Nanobody design against ribosomal protein L29

The target was L29, a small protein of the 50S ribosomal subunit, from Bdellovibrionota. The site was a mostly helical surface that mixed charged and hydrophobic side chains.

Target sequence: MEDAKYLSKEDKAKMEALKKELEVLKAEHKDFAKNKGGLTPEQRETWRVNSQRTNQVHIEIKDLRHKNILEAGK

Starting nanobody (VHH): EVQLAESGGGLVEPGGSLRLSCAASGRTISTYYMGWGRQAPGKQRELVATISLNGRAYYVDSVKGRFTISRDNAKNTVYLQMNSLKPEDTAVYYCNADDVYSDSPEGGSWGQGTQVTVSS

Folding the sequences together gives this model.
């Protein structure tokens, strides 16, 4: 893997967990989007929360990548 | 597509300071990780400082304490304050823009660069 140079085993495990979570969130997003016009108010709120978490996961992945690229040096 | 225009490079004596600016256009930088890389003669271009969309900064060890990256989203601009410059800092400095929501593991767009030369 091109990002095998992590600062720690904990950072590597965290990155892998975030990427797994992102895949789940993407699948849930596709399901919501497929039924956009038929969602209940509760389902629309769940989709909103899912979208917020998706955005946050993207941020966490980028933060971890930048930390490891710049602070690891190698 | 985001377009990046760097400015503020020049010739400076060791120990001096320069402030680089990167004016972005075409897109707002509000969802971008912004950064500065540099390429010295005969070397690969490398990121030296990045700043997240919410202002968290990362630096390589060789510039920590001397360089400060900052962003002004209202002006769509990113800055690099470079203090205590050394001859080893001589390079072309490039602005980088990487959309946080992109799935690409590769780093975004680069500008045309501005030359920084540190010499007596």
């Amino acid at each position: 893997m091109e990002d095998a140079k992590y600062l720690s085993k904990e950072d590597k495990a965290k990155m892998e967990a975030l990427k797994k979570e992102l895949e789940v969130l993407k699948a849930e997003h596709k399901d919501f989007a497929k039924n956009k016009g038929g969602l209940t108010p509760e389902q629309r709120e769940t989709w909103r929360v899912n979208s917020q978490r998706t955005n946050q996961v993207h941020i966490e992945i980028k933060d971890l990548r930048h930390k490891n690229i710049l602070e690891a040096g190698k | 597509e985001v377009q990046l225009a760097e400015s503020g490079g020049g010739l400076v004596e060791p120990g001096g300071s320069l402030r680089l600016s990167c004016a972005a256009s075409g897109r707002t930088i509000s969802t971008y990780y912004m950064g500065w890389g540099r390429q010295a003669p005969g070397k690969q271009r490398e990121l030296v400082a990045t700043i997240s969309l919410n202002g968290r900064a990362y630096y390589v060890d060789s510039v920590k304490g001397r360089f400060t990256i900052s962003r002004d989203n209202a002006k769509n601009t990113v800055y690099l304050q470079m203090n205590s410059l050394k001859p080893e800092d001589t390079a072309v400095y490039y602005c980088n823009a990487d959309d946080v929501y992109s799935d690409s593991p590769e780093g975004g767009s680069w500008g045309q660069g501005t030359q920084v030369t540190v010499s007596s």

Numbering runs sequentially along each chain, without an antibody scheme. Each trial changed nanobody residues in the reference, meaning the best design so far, initially the starting sequence. All structures and effects on binding were computational calls, based on a model's assessment of the predicted interface, and none was measured.

1. Y59W and P105Y replaced a CDR2 tyrosine that grazed target L70 and E71 and a CDR3 proline with a backbone hydrogen bond to target R65. Predicted binding was unchanged, and the reference stayed. Y105 lay against target E2, D3, Y6, R65 and I69 and hydrogen-bonded to D3, while W59 remained peripheral. The added contact brought no evident net benefit.

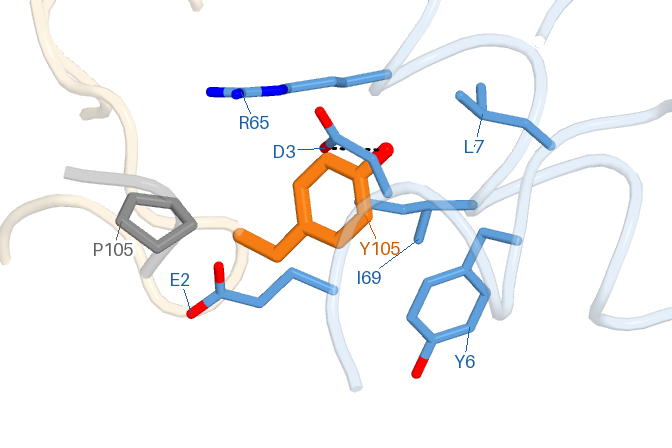
P105Y near target D3, Y6, R65 and I69, with the old binder laid onto the new pose (old side chain gray, new orange, target residues blue). Each close-up shows one of several predicted models, with close polar atoms joined by dashes; some don't hold up in repeat predictions, and the text doesn't count them.

2. D98Y and Y101N changed two CDR3 residues: D98 had formed a salt bridge with target K62, and Y101 had rested on target N55 and H58. The variant was predicted to bind far worse and could not be placed reliably. Losing the charge pair, the aromatic contact or both may have been responsible.

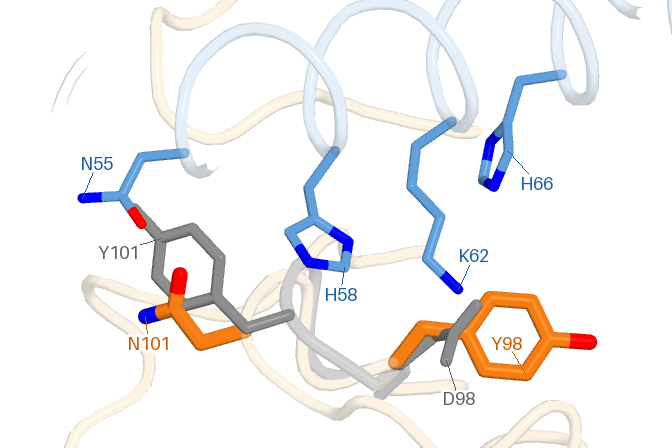
D98Y and Y101N laid onto the reference pose, near target N55, H58, K62 and H66.

3. V100N and D103W, also in CDR3, replaced a valine touching target I59 and K62 and an aspartate paired with target K26. Predicted binding was greatly reduced, and the pose became uncertain. The pair exchanged a hydrophobic side chain for a polar one and an acid for a bulky ring, either of which could have mattered.

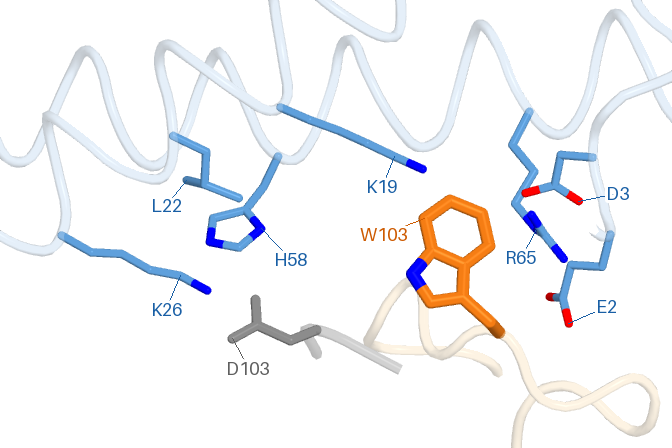
D103W laid onto the reference pose, near target L22, K26, H58 and R65.

4. Y33F and Y58R replaced two tyrosines. Y33 in CDR1 had contacted target K62, D63 and H66, hydrogen-bonding to D63 and the I59 backbone, while Y58 in CDR2 had lain against target H66, K67 and L70. The variant was predicted to bind better and became the reference. F33 contacted the same residues without hydrogen bonds, and R58 touched K67 and formed a salt bridge with D63. The hydrogen bond to target H66 passed from nanobody T50 to D98. Removing the hydroxyl may have freed D63 for a charged partner, though neither change was tested alone.

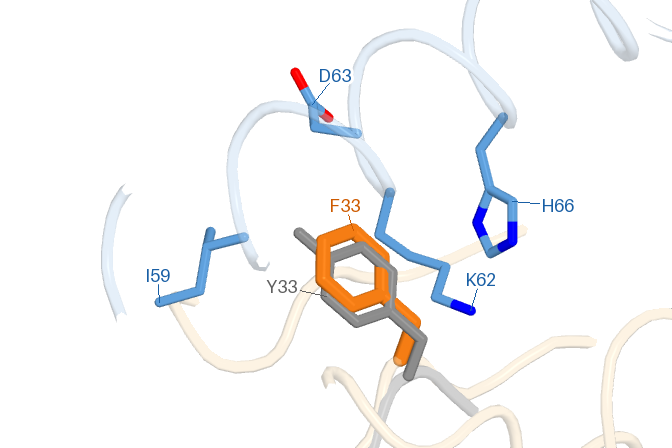
Y33F beside target I59, K62, D63 and H66.

5. F33T and L53F altered the ring lying across target I59, K62, D63 and H66 and a CDR2 leucine touching I59. The pair was predicted to be very damaging, with no dependable pose. Threonine was probably too small to cover that surface, and phenylalanine may have fitted poorly at 53.

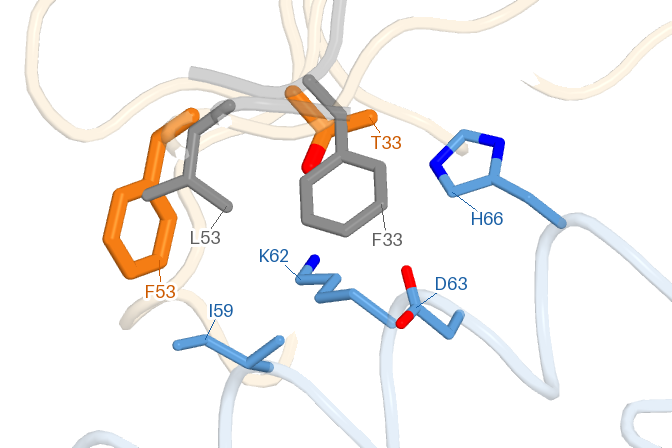
F33T and L53F with target I59, K62, D63 and H66.

6. R58P and V100I replaced the arginine paired with target D63 and the valine against target H58 and I59. The variant underperformed in silico. P58 touched only target L70, and I100 only I59. The lost salt bridge was a plausible cause, although proline could also have strained the backbone.

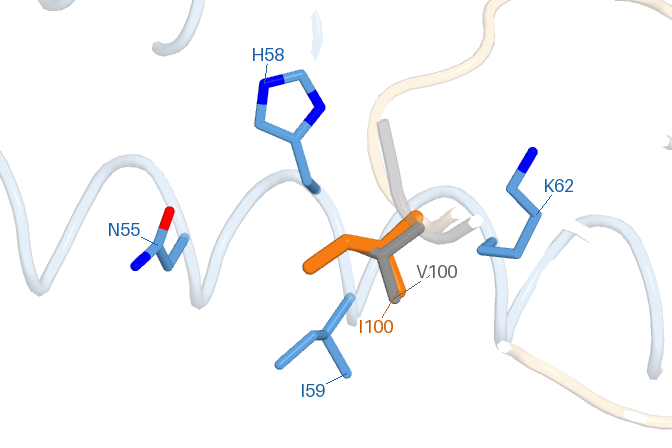
V100I near target N55, H58, I59 and K62.

7. R58K and D103W changed the same arginine and an aspartate that now only skimmed target R65. Predicted binding was sharply reduced. Yet K58 kept the salt bridge to target D63, and W103 rested against R65, so the contacts did not explain the loss. Tryptophan at 103, shared with trial 3, was a suspect.

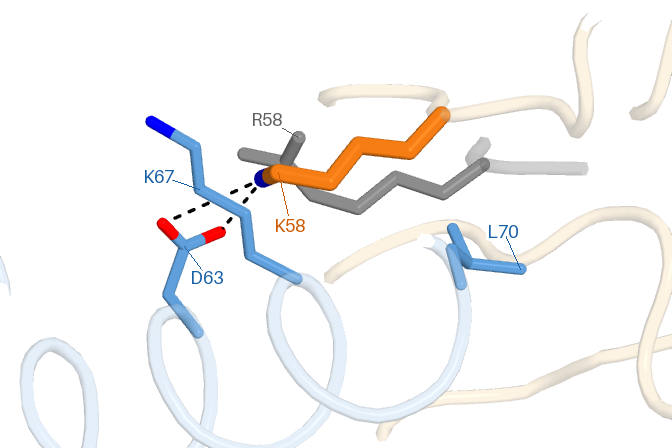
R58K beside target D63, K67 and L70.

8. V100T and S102N replaced the valine on target H58 and I59 and a CDR3 serine with a backbone hydrogen bond to target K62. Predicted binding improved, and both changes were carried forward. T100 kept the valine's contacts, while N102 only brushed K62. The contacts offered no clear reason, though threonine, shaped like valine but more polar, may have suited these partly polar surroundings.

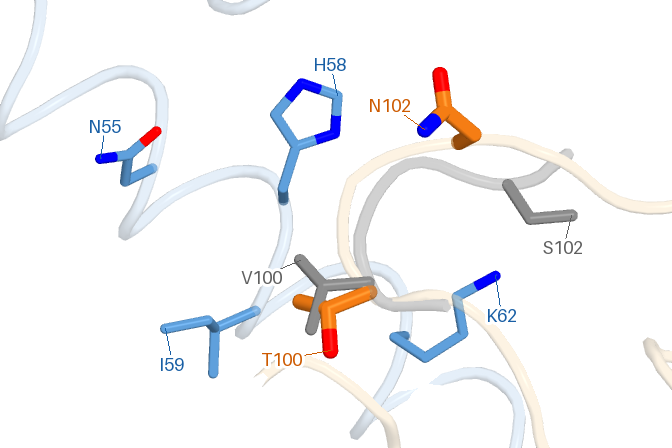
V100T and S102N with target N55, H58, I59 and K62.

9. F33R and L53I changed the ring spanning target I59, K62, D63 and H66 and the leucine beside I59. The variant was predicted to bind much worse, and no trustworthy complex emerged. As in trial 5, loss of the ring was a likely cause, but position 53 had changed both times.

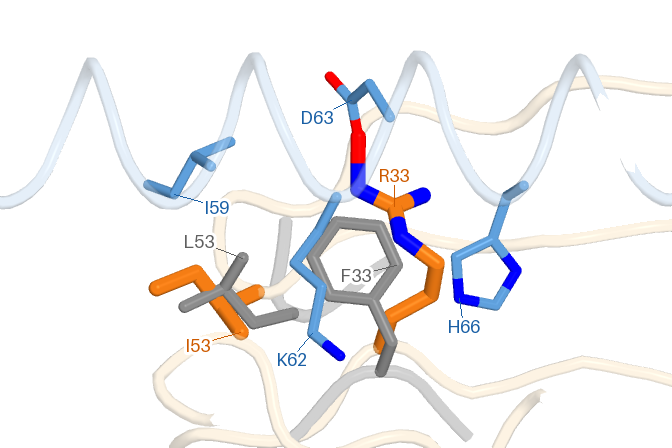
F33R and L53I near target I59, K62, D63 and H66.

10. Y59F and D99E altered a tyrosine at the fringe of target L70 and a CDR3 aspartate with a backbone hydrogen bond to target K62. The pair was predicted to be tolerated, without a gain, and was not kept. Both contacts persisted, as might be expected when neither depended much on the side chain. Nanobody D103 also regained its salt bridge with target K26.

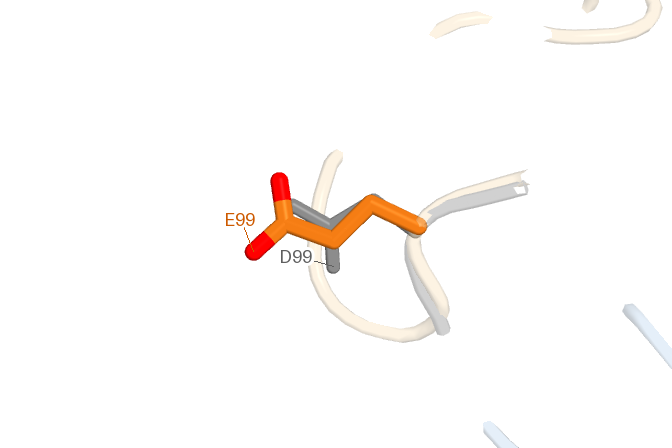
D99E, with no target residue close enough to be drawn.

11. D98Y and D99N removed two neighboring acids. D98 had formed salt bridges with target K62 and R65 and a hydrogen bond to H66, while D99 had made the backbone bond to K62. Predicted binding fell steeply, leaving the pose unresolved. Together with trial 2, this suggested that the basic patch favored an acid at 98.

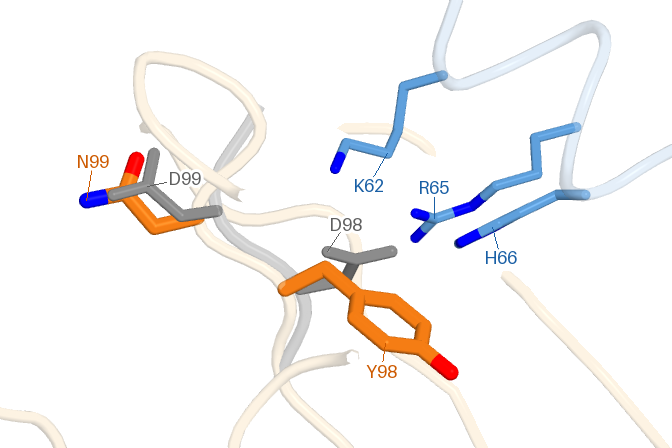
D98Y and D99N laid onto the reference pose, near target K62, R65 and H66.

12. L53Y and D103E enlarged the leucine on target I59 and an aspartate in marginal contact with target K62. The variant underperformed by a wide margin in silico. Y53 still touched I59, but nanobody F33 no longer did, and E103 hardly reached target R65. The larger residue at 53 may have disturbed the seating of F33.

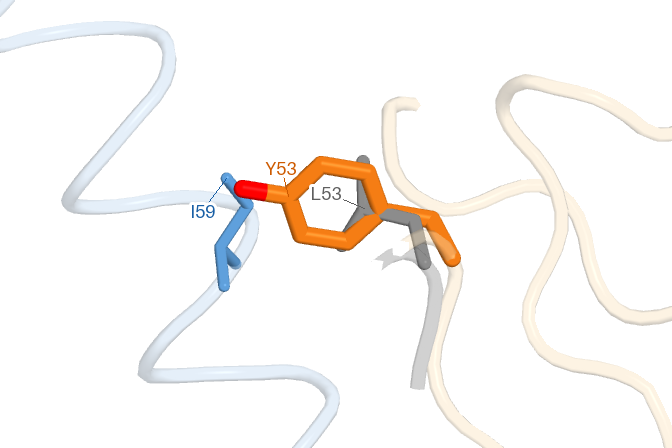
L53Y beside target I59.

13. D99Y and D103E replaced two aspartates, the first with a backbone bond to target K62 and the second just grazing it. This variant outperformed the reference in silico and replaced it. Y99 kept the bond. E103 touched target L22, formed a salt bridge with K26 and made a backbone hydrogen bond to R65, despite the like charge of target E23 nearby. Nanobody N102 and S104 gained hydrogen bonds to K62 and R65, respectively. The longer acid may have helped seat CDR3, but it had not made these contacts in trial 12, so its effect probably depended on the accompanying change.

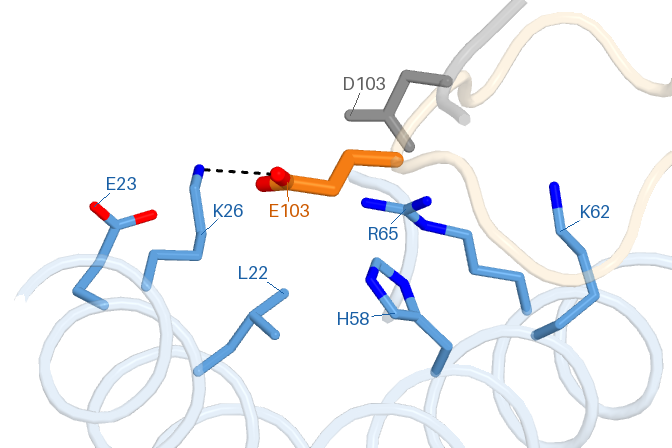
D103E among target L22, E23, K26 and R65.

14. Y59F and T100Y changed the tyrosine skirting target L70 and the threonine on target I59. Predicted binding was reduced. Y100 contacted target N55, H58 and I59 and hydrogen-bonded to N55, but nanobody D98 lost contact with target H66, and nanobody R58 with target L70. Since Y59F had appeared tolerated in trial 10, bulk at 100 was the likelier cause.

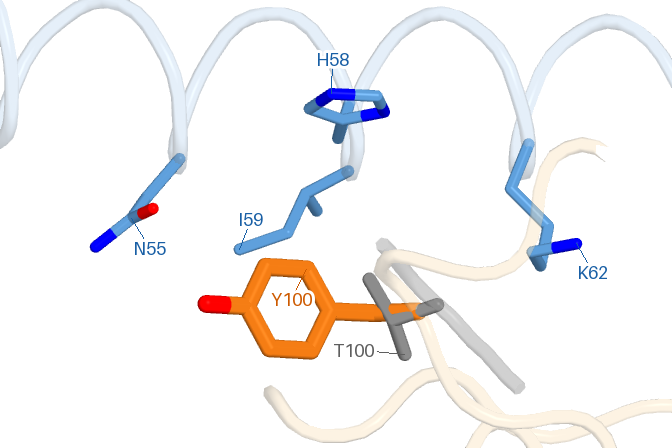
T100Y near target N55, H58, I59 and K62.

15. D98S and E103D changed the acid engaging target K62 and H66 and the acid reaching target L22, K26 and R65. The pair was predicted to be severely damaging, and no reliable placement was found. Earlier references had carried D103, which pointed toward the loss of D98 as the larger problem.

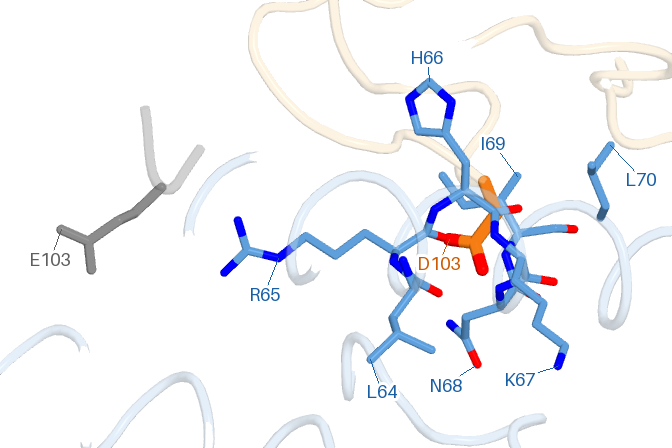
E103D laid onto the reference pose, with target residues L64 through L70.

16. F33Y and N102S restored two starting residues, replacing the ring on target I59, K62, D63 and H66 and the asparagine hydrogen-bonded to K62. The variant was predicted to bind worse. Y33 bonded to the I59 backbone, S102 made a backbone bond to K62, and nanobody D98 lost its close packing with H66. This agreed with trials 4 and 8, without showing which reversal mattered.

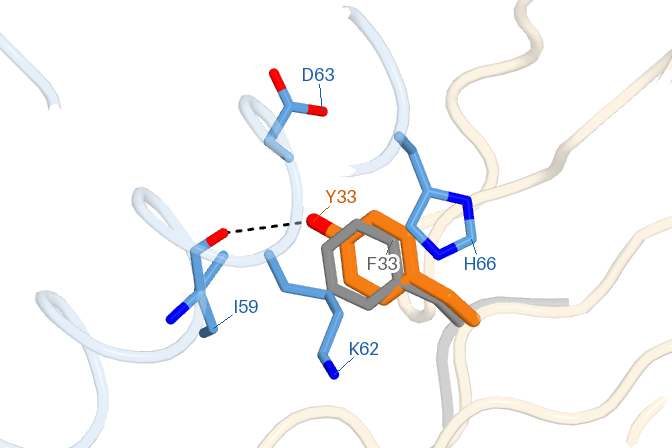
F33Y beside target I59, K62, D63 and H66.

17. R56Y and Y99Q replaced a CDR2 arginine paired with target D63 and the tyrosine with a backbone bond to target K62. Predicted binding was much reduced. Y56 found no consistent partner, Q99 scarcely met K62, and nanobody N102 and E103 lost contacts with target K62 and L22, respectively. Both the missing salt bridge and a loosened CDR3 could have contributed.

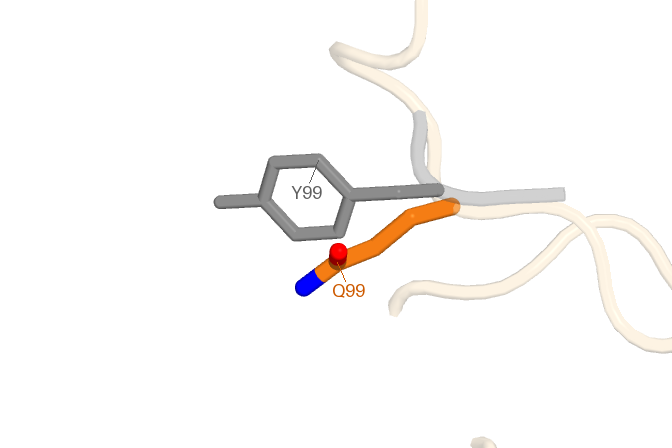
Y99Q, with no target residue near enough to be drawn.

18. Y101S and N102G shrank the tyrosine covering target N55, H58 and I59 and the asparagine bonded to target K62. The variant underperformed heavily in silico. S101 reached only H58, G102 made a backbone bond to K62, and nanobody E103 lost target L22. Less aromatic surface and a more flexible loop were plausible reasons.

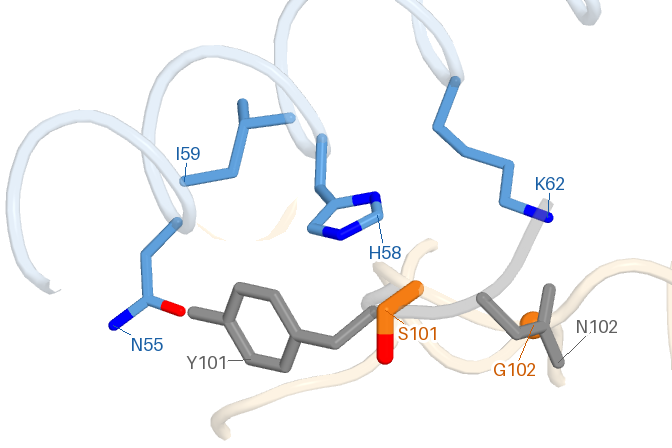
Y101S and N102G with target N55, H58, I59 and K62.

The best design came from trial 13 and carried Y33F, Y58R, D99Y, V100T, S102N and D103E. It had a confidently modelled interface and was predicted to bind far better than the starting nanobody.

Final sequence: EVQLAESGGGLVEPGGSLRLSCAASGRTISTYFMGWGRQAPGKQRELVATISLNGRARYVDSVKGRFTISRDNAKNTVYLQMNSLKPEDTAVYYCNADYTYNESPEGGSWGQGTQVTVSS

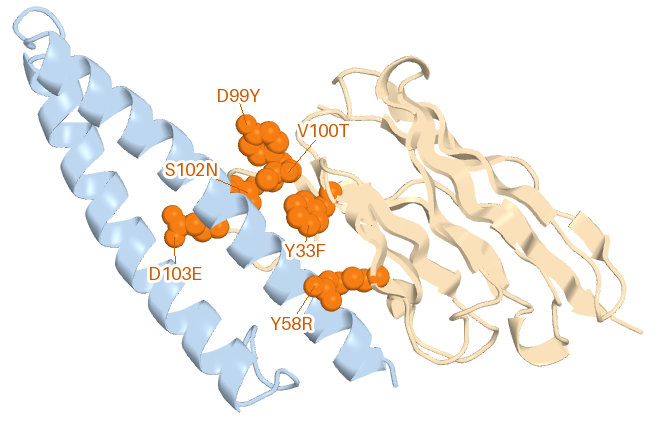
The final complex, with the target pale blue, the binder pale orange and side chains that differ from the start as orange spheres.

Against this target, the predictions favored aromatic cover along the helix from target N55 to H66, supplied by nanobody F33 and Y101, with L53 and a compact T100 beside target I59. They also favored complementary charges: nanobody R56 and R58 facing target D63, nanobody D98 at target K62 and H66, and nanobody E103 reaching target K26. Nanobody Y99, N102 and S104 added hydrogen bonds around target K62 and R65, mostly involving backbone, while framework L47 and V60 covered target L70.

Because the changes came in pairs, these individual roles remain inferences. The predictions favored keeping both rings, both arginines and the acid at 98, and avoiding large aromatic side chains at 53, 100 and 103, even where they added contacts.